Mutating a nanobody against molybdopterin synthase catalytic subunit

The target is the molybdopterin synthase catalytic subunit from a Phycisphaerae bacterium: MTIEPVIDVGLERRPVMLLTRAHSAGAGAECSFLGITRPEEHPEHGELICLEYEAHEPMAQQELRSIAEFAAERWSLLSVRLHHALGRVPVGQASVVIQVHSRHRAESFEACRWLIDELKSRVPIWKQECWERSSSWKSGVPLQTTPDSTDCQT

The starting nanobody, numbered sequentially rather than by an antibody scheme: QVQLVESGGGLVQTGDSLRLSCAASGRTFSIVWMGWFRQAPGKERELVAAIRWRGDNTYYADFAKGRFTISRDNAKNMLYLRMSSLKPEDTAVYYCAALTPNRKDSDPSMILYWGQGTQVTVSS

Predicted starting complex, target first:
Amino acid sequence: MTIEPVIDVGLERRPVMLLTRAHSAGAGAECSFLGITRPEEHPEHGELICLEYEAHEPMAQQELRSIAEFAAERWSLLSVRLHHALGRVPVGQASVVIQVHSRHRAESFEACRWLIDELKSRVPIWKQECWERSSSWKSGVPLQTTPDSTDCQT
Amino acid sequence: QVQLVESGGGLVQTGDSLRLSCAASGRTFSIVWMGWFRQAPGKERELVAAIRWRGDNTYYADFAKGRFTISRDNAKNMLYLRMSSLKPEDTAVYYCAALTPNRKDSDPSMILYWGQGTQVTVSS
């Protein structure tokens, strides 16, 4: 009988964290990645306060599961945990967490790197930047019509 | 940067069909997903349909399944939405949207671009 990998994908309405629990049976390696919001300074807007993440949740959830399932198959992973934050993620906190378990270290390193790269290129999650001195322009996009905007309060 | 310009909206009758178009320009080679959103008065913007710009994946909202078809012409950088069997509740401003990868190394999120919107009004 084939043991199915444990696949744990999700979108959380809070910054994400590493899960500290017992490792999978037979695991010889774990590889973890945290995507952390870096401090940034803008000449016009001041310091970055937070990033606010948005997605169409059913679409993003399905794409997250698809890449997690592919990685688990390709590298024979014991488990894959892949979570992304929605909403506000302040500077210094994490928006994405990847935790993979495998029998040997090579698979964990390869899968973890591949997963973050696939997130970047396939999963439809986007963000707005919140600065000390917000402007009417959104990060990366001059809008023709402003959607309901959430400016950060300092 | 990516610029998006919608066209094809208008006033139609219940049961009619309409095709929306969106012309993309600029760094279009970077586009990963394109889609249509709509916003009715007093409501939040909602996804209508999305398509992977290079690939076969499509997504449709439940209200759109069976009535709306998203399609693209990559050679012309055009996105389309064919809407059939239109109903008064389909009345909204329809927005073209595009997603491109964020180039910052630690941030896996995408950059979202919007068009100006095109009004679709469906009368009884």

All structures and binding effects here are predictions from computer-generated interfaces, not measurements.

Does R103Y+L112Y, in the binder's CDR3, damage the interface?

Prediction: Yes, binding likely suffers badly relative to the parent, the best design so far. Arg103 has no stable contact, and Tyr103 only grazes target Lys120. Tyr112 meets target Trp126 as the leucine does, but binder Leu99 loses that tryptophan and binder Ser109 loses target Tyr53. The larger rings may unsettle the loop, though neither can be blamed individually.

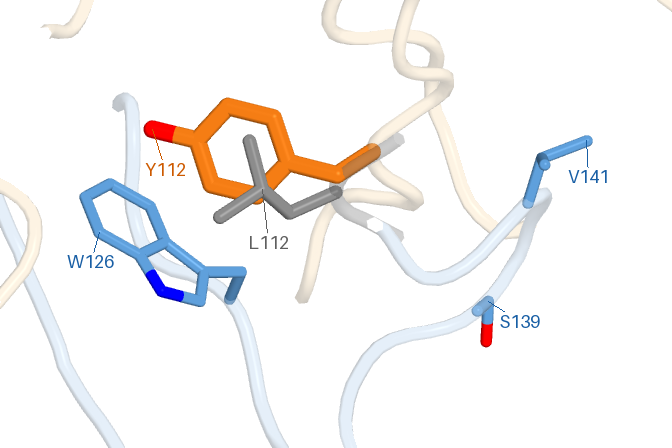
L112Y near target Trp126, Ser139 and Val141, with the old side chain gray, the new one orange and target residues blue. In every panel, a dashed line is a polar contact in that particular model; the text counts only contacts that most of the models share.

Does the Y59N+M110Y design bind more tightly or more loosely than the parent?

Prediction: Much more loosely, and with no reliable bound structure. In the parent, CDR2's Tyr59 rests against target Met59 and Gln62 and hydrogen-bonds to Glu63. CDR3's Met110 lies along target Ser121 through Pro124, its backbone bonding to that of Ile125. Asparagine may be too short for the first site, or tyrosine too bulky for the second.

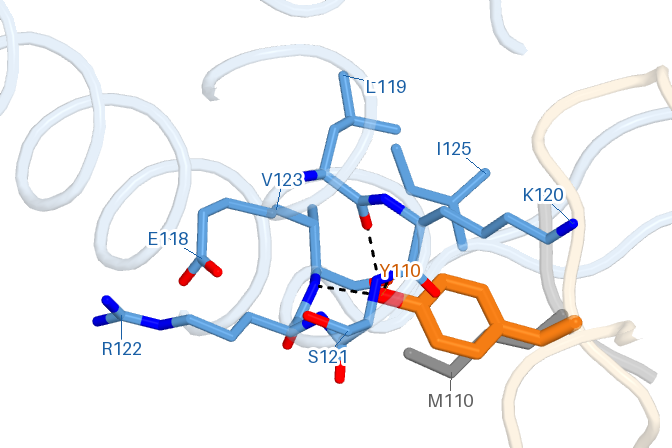
M110Y beside target Glu118 through Val123 and Ile125.

Does N57L, in CDR2, favour binding or disfavour it?

Prediction: It disfavours it. Asn57 brushes target Glu63, whereas leucine leans on target Met59. Binder Arg45 gains a salt bridge to target Glu54, but binder Met110 loses target Pro124. A polar side chain may be the better neighbour for the glutamate.

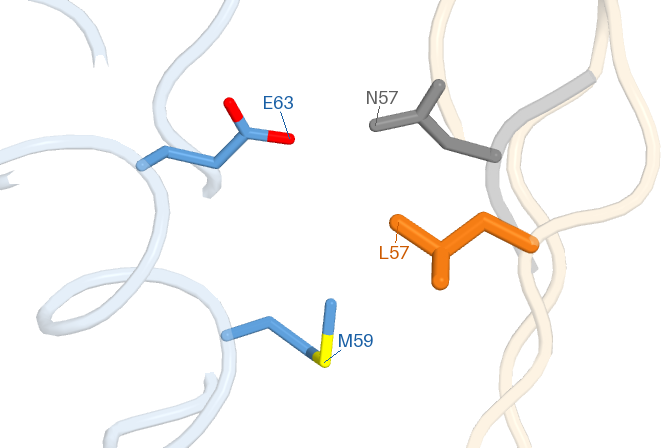
N57L with target Met59 and Glu63.

Is S109K, in CDR3, harmful to the interface?

Prediction: Yes, binding likely weakens. Ser109 sits against target Tyr53 and Trp126. Lysine instead touches target Lys127 and forms a salt bridge with Glu40, and the binder shifts. Binder Asp107 switches its salt bridge from target Lys127 to Lys120. The new charge pair apparently cannot repay the displacement caused by a long side chain.

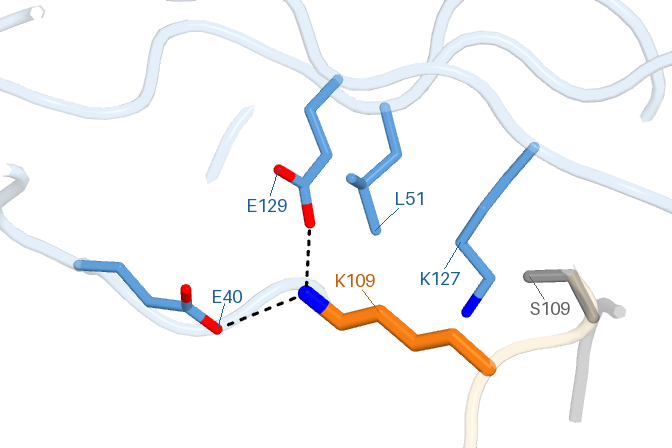
S109K with target Glu40, Leu51, Lys127 and Glu129, the old binder laid onto the new pose.

Is binding tighter or looser with D107T in CDR3?

Prediction: Neither; it binds about as well, and the parent stays. Asp107 lies against target Lys127 and forms a salt bridge with it. Threonine substitutes a hydrogen bond, while binder Asp105 picks up a salt bridge to that lysine, which may compensate for the missing charge.

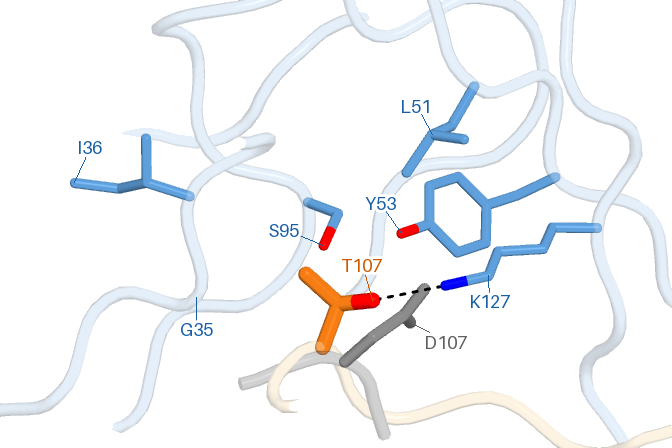
D107T among target Gly35, Ile36, Leu51, Tyr53, Ser95 and Lys127.

Does D107E help binding or hinder it?

Prediction: Neither, it seems, so Asp107 remains. The longer acid preserves the salt bridge to target Lys127 and adds a hydrogen bond to Tyr53. Elsewhere, binder Arg52 loses its salt bridge to target Glu63, and the gains and losses may cancel.

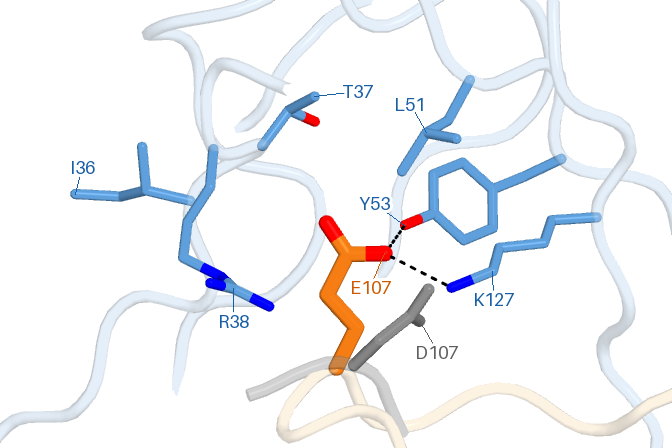
D107E among target Ile36, Thr37, Arg38, Leu51, Tyr53 and Lys127.

Does L112Y+Y113H, at the end of CDR3, damage the interface?

Prediction: Yes, binding likely falls sharply. Tyr112 retains target Trp126, reaches Leu143 and makes a backbone hydrogen bond to Ser139. Neither residue at binder position 113 holds a lasting contact, and binder Met110 loses target Pro124. The contacts hardly explain so large a drop. Both designs with Tyr112 fare badly, which casts suspicion on it, but it is never tested alone.

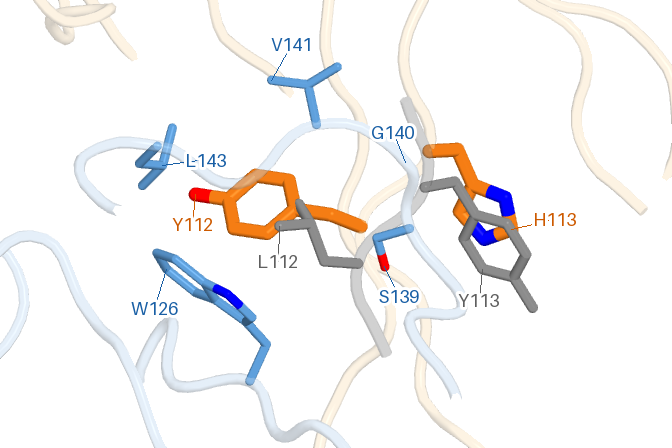
L112Y+Y113H near target Trp126, Ser139, Gly140, Val141 and Leu143.

Does the D105W design, altered in CDR3, bind more tightly or more loosely?

Prediction: Far more loosely, with no dependable placement on the target. The parent's Asp105 makes only a backbone hydrogen bond to target Lys120, which tryptophan could in principle keep. Replacing a small acid with a bulky ring may distort the loop, but the contacts cannot establish that.

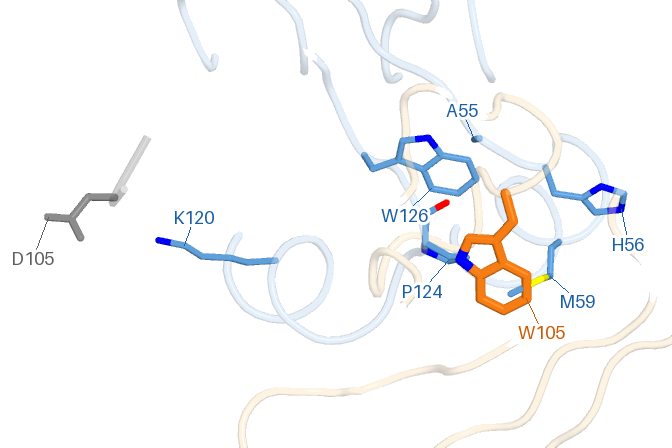
D105W laid onto the earlier design's pose, with target Ala55, His56, Met59, Lys120, Pro124 and Trp126.

Does K104D+L112I, in CDR3, favour binding or disfavour it?

Prediction: It favours it, and this design becomes the parent. Lys104 forms salt bridges with target Glu40 and Glu129; aspartate pairs with Arg38 instead and adds a backbone hydrogen bond to Lys120. Ile112 keeps the leucine's contact with target Trp126. Binder Asn102 gains a backbone bond to target Lys120 as Asp105 loses its own, and binder Met110 adds one to target Lys127. The loop may be better seated, though the credit cannot be divided between the mutations.

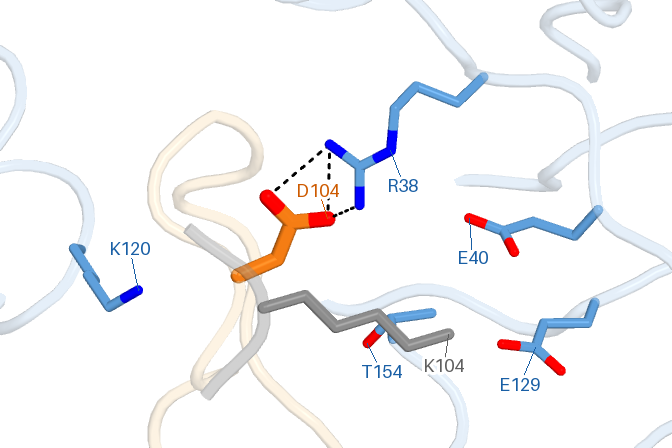
K104D with target Arg38, Glu40, Lys120, Glu129 and Thr154.

Is N102Y+M110E, in CDR3, harmful to the interface?

Prediction: Yes, binding likely suffers severely, and no trustworthy complex emerges. The parent's Asn102 bonds through the backbone to target Lys120, while Met110 covers target Ser121 through Pro124 and pairs with the backbone of Ile125 and Lys127. Burying an acid beside target Val123 and Pro124 could be costly, but the new tyrosine may also contribute.

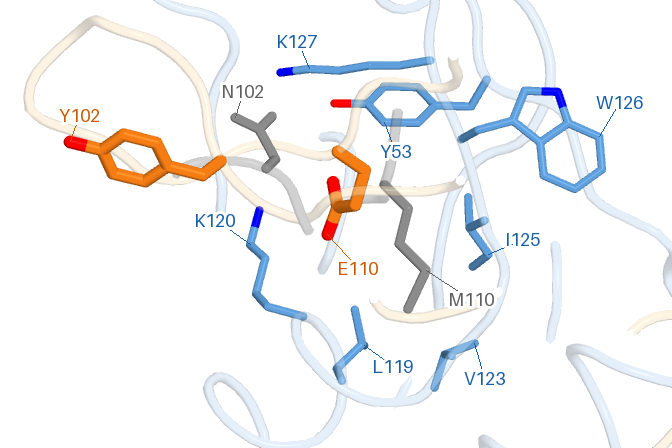
N102Y+M110E near target Tyr53, Leu119, Lys120, Val123, Ile125, Trp126 and Lys127.

Is binding tighter or looser with P108L in CDR3?

Prediction: Tighter than the parent, so Leu108 is carried forward. Pro108 nestles against target Val96, Ile116, Leu119 and Lys120. Leucine keeps them all and also reaches Phe33, probably filling this largely hydrophobic pocket more completely. Elsewhere, binder Phe37 meets target Trp126, and binder Asn57 and Tyr59 gain hydrogen bonds to target Glu63 and Gln62, respectively.

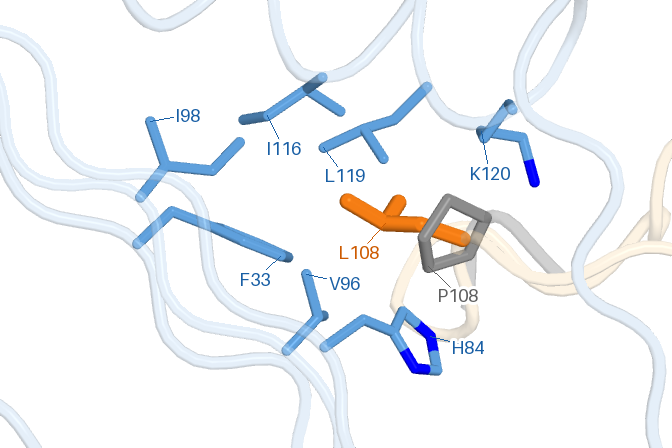
P108L among target Phe33, His84, Val96, Ile98, Ile116, Leu119 and Lys120.

Does Y59W+D107F, spanning CDR2 and CDR3, help binding or hinder it?

Prediction: It hinders it. Trp59 contacts target His56, Pro58 and Met59 but lacks the tyrosine's hydrogen bonds to Gln62 and Glu63. Phe107 still touches target Lys127, without the aspartate's salt bridge or its backbone bond to Lys120. Both mutations trade polar bonds for ring contacts, and either could account for the decline.

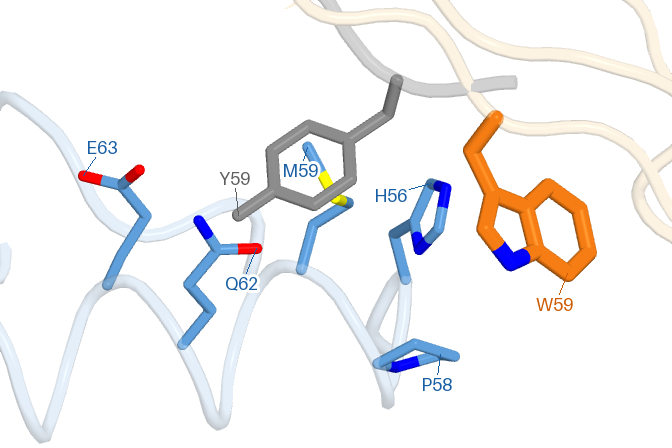
Y59W with target His56, Pro58, Met59, Gln62 and Glu63.

Does W33N, in CDR1, damage the interface?

Prediction: Yes, binding likely drops steeply, leaving the binder's position uncertain. Trp33 spreads across target Met59, Glu63 and Pro124 and hydrogen-bonds to the backbone of Arg122. Asparagine can donate a hydrogen bond but cannot cover that surface, so the broad ring appears to be an anchor.

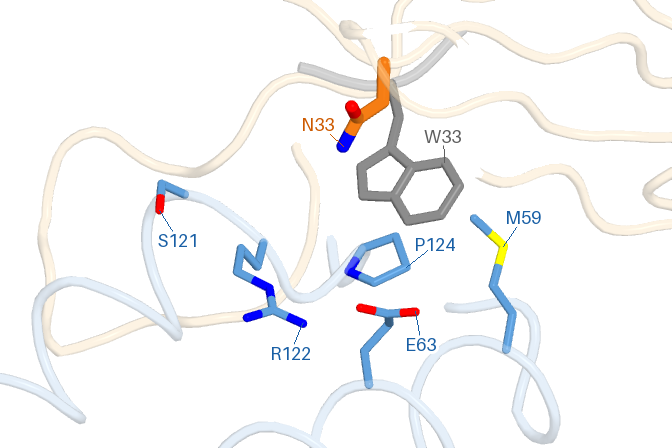
W33N laid onto the earlier design's pose, with target Met59, Glu63, Ser121, Arg122 and Pro124.

Does the Y59I+M110S design bind more tightly or more loosely?

Prediction: Much more loosely. Ile59 touches target His56 and Met59 but cannot make the tyrosine's hydrogen bonds to Gln62 and Glu63. Ser110 bonds to the backbone of target Ile125 and Lys127, yet gives up the methionine's cover of Ser121 through Pro124. Backbone pairing apparently cannot offset these combined side-chain losses.

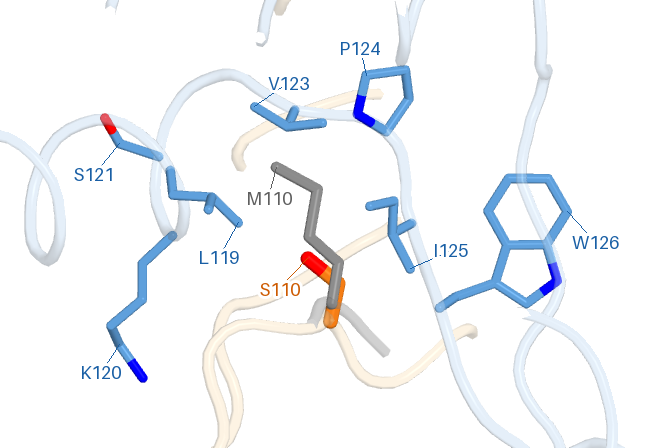
M110S with target Leu119, Lys120, Ser121 and Val123 through Trp126.

Does I111D, in CDR3, favour binding or disfavour it?

Prediction: It favours it, and Asp111 joins the parent. Isoleucine only skims target Ser139, whereas aspartate forms a salt bridge with Lys127. Swapping an underused hydrophobic group for a complementary charge seems to outweigh the losses: binder Tyr59's hydrogen bond to target Gln62 and binder Ser109's contact with target Trp126.

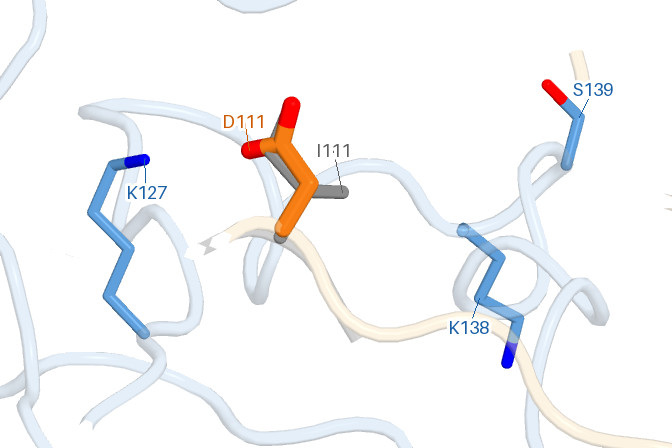
I111D near target Lys127, Lys138 and Ser139.

Is Y59L+I112S harmful to the interface?

Prediction: Yes, binding likely suffers greatly, and the binder shifts. Leu59 keeps target Met59 but loses the tyrosine's contact with Gln62 and hydrogen bond to Glu63. Ser112 leaves target Trp126, where isoleucine rests, for Lys127 and its backbone. Binder Trp33 also loses target Glu63. Shrinking both side chains plausibly loosens separate parts of the interface, in unknown shares.

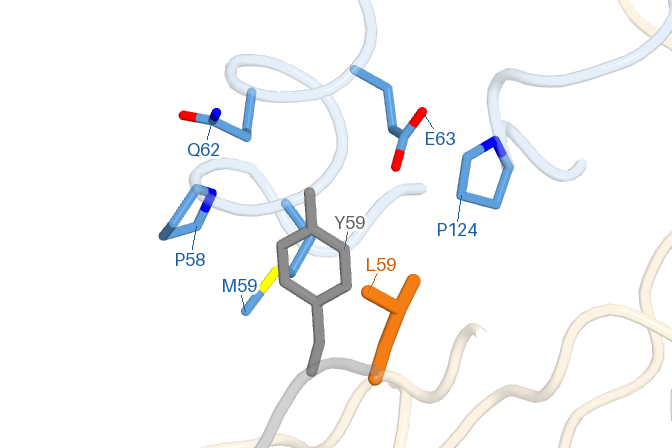
Y59L with target Pro58, Met59, Gln62, Glu63 and Pro124.

Is binding tighter or looser with D107M?

Prediction: Looser than the parent. Methionine lies against target Leu51 and Lys127 but forfeits the aspartate's salt bridge to Lys127 and backbone bond to Lys120. Since threonine and glutamate are tolerated in an earlier parent, this position seems to need a polar partner for the lysine, though not necessarily a charged one.

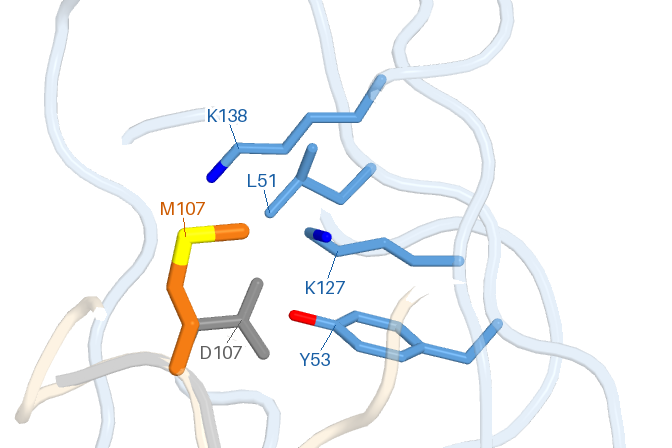
D107M with target Leu51, Tyr53, Lys127 and Lys138.

Does S106D, in CDR3, help binding or hinder it?

Prediction: Neither, it seems, and Ser106 stays. Serine lightly contacts target Phe33, Gly35, Arg38 and Val96, while aspartate forms a salt bridge with Arg38. That arginine already pairs with binder Asp104, so another acid may add little.

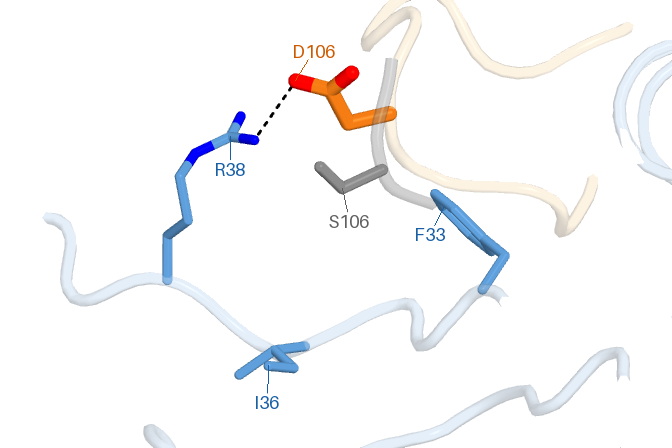
S106D with target Phe33, Ile36 and Arg38.

The best design overall carries K104D+P108L+I111D+L112I. Its modelled interface is confident, and it is predicted to bind far better than the starting nanobody: QVQLVESGGGLVQTGDSLRLSCAASGRTFSIVWMGWFRQAPGKERELVAAIRWRGDNTYYADFAKGRFTISRDNAKNMLYLRMSSLKPEDTAVYYCAALTPNRDDSDLSMDIYWGQGTQVTVSS

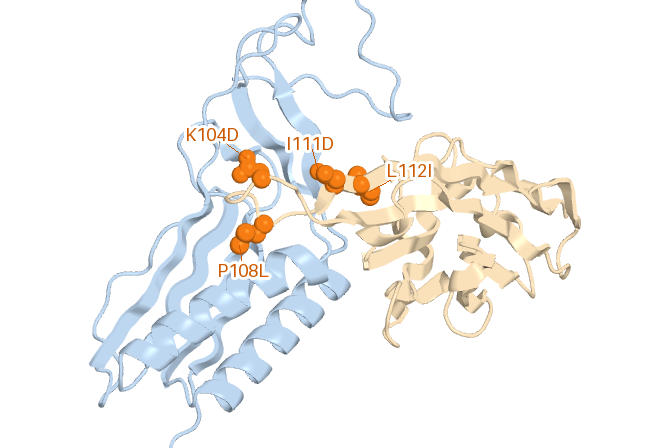
The final complex, with the target pale blue, the binder pale orange and side chains that differ from the start as orange spheres.

The predictions favour a binder that covers the target's hydrophobic patches with well-fitted side chains. Binder position 33 needs a broad ring over target Met59 and Pro124, and position 108 does better with leucine than proline in the pocket lined by target Phe33, Val96, Ile116 and Leu119. Binder Tyr59 supplies both a ring and a hydrogen bond to target Glu63, Met110 follows target Ser121 through Pro124, and an aliphatic residue at 112 meets target Trp126. These last choices look worth keeping, although they are only changed in paired mutations.

Around those patches, the predictions favour polar partners for the target's basic residues: an acid at binder position 111 and an acid or threonine at 107 for target Lys127, and possibly Asp104 for target Arg38. They argue against leucine at binder position 57, tryptophan at 105, methionine at 107 and lysine at 109. An added salt bridge is not enough in itself, as it seems to help only when the surrounding fit survives and its partner still has something to gain.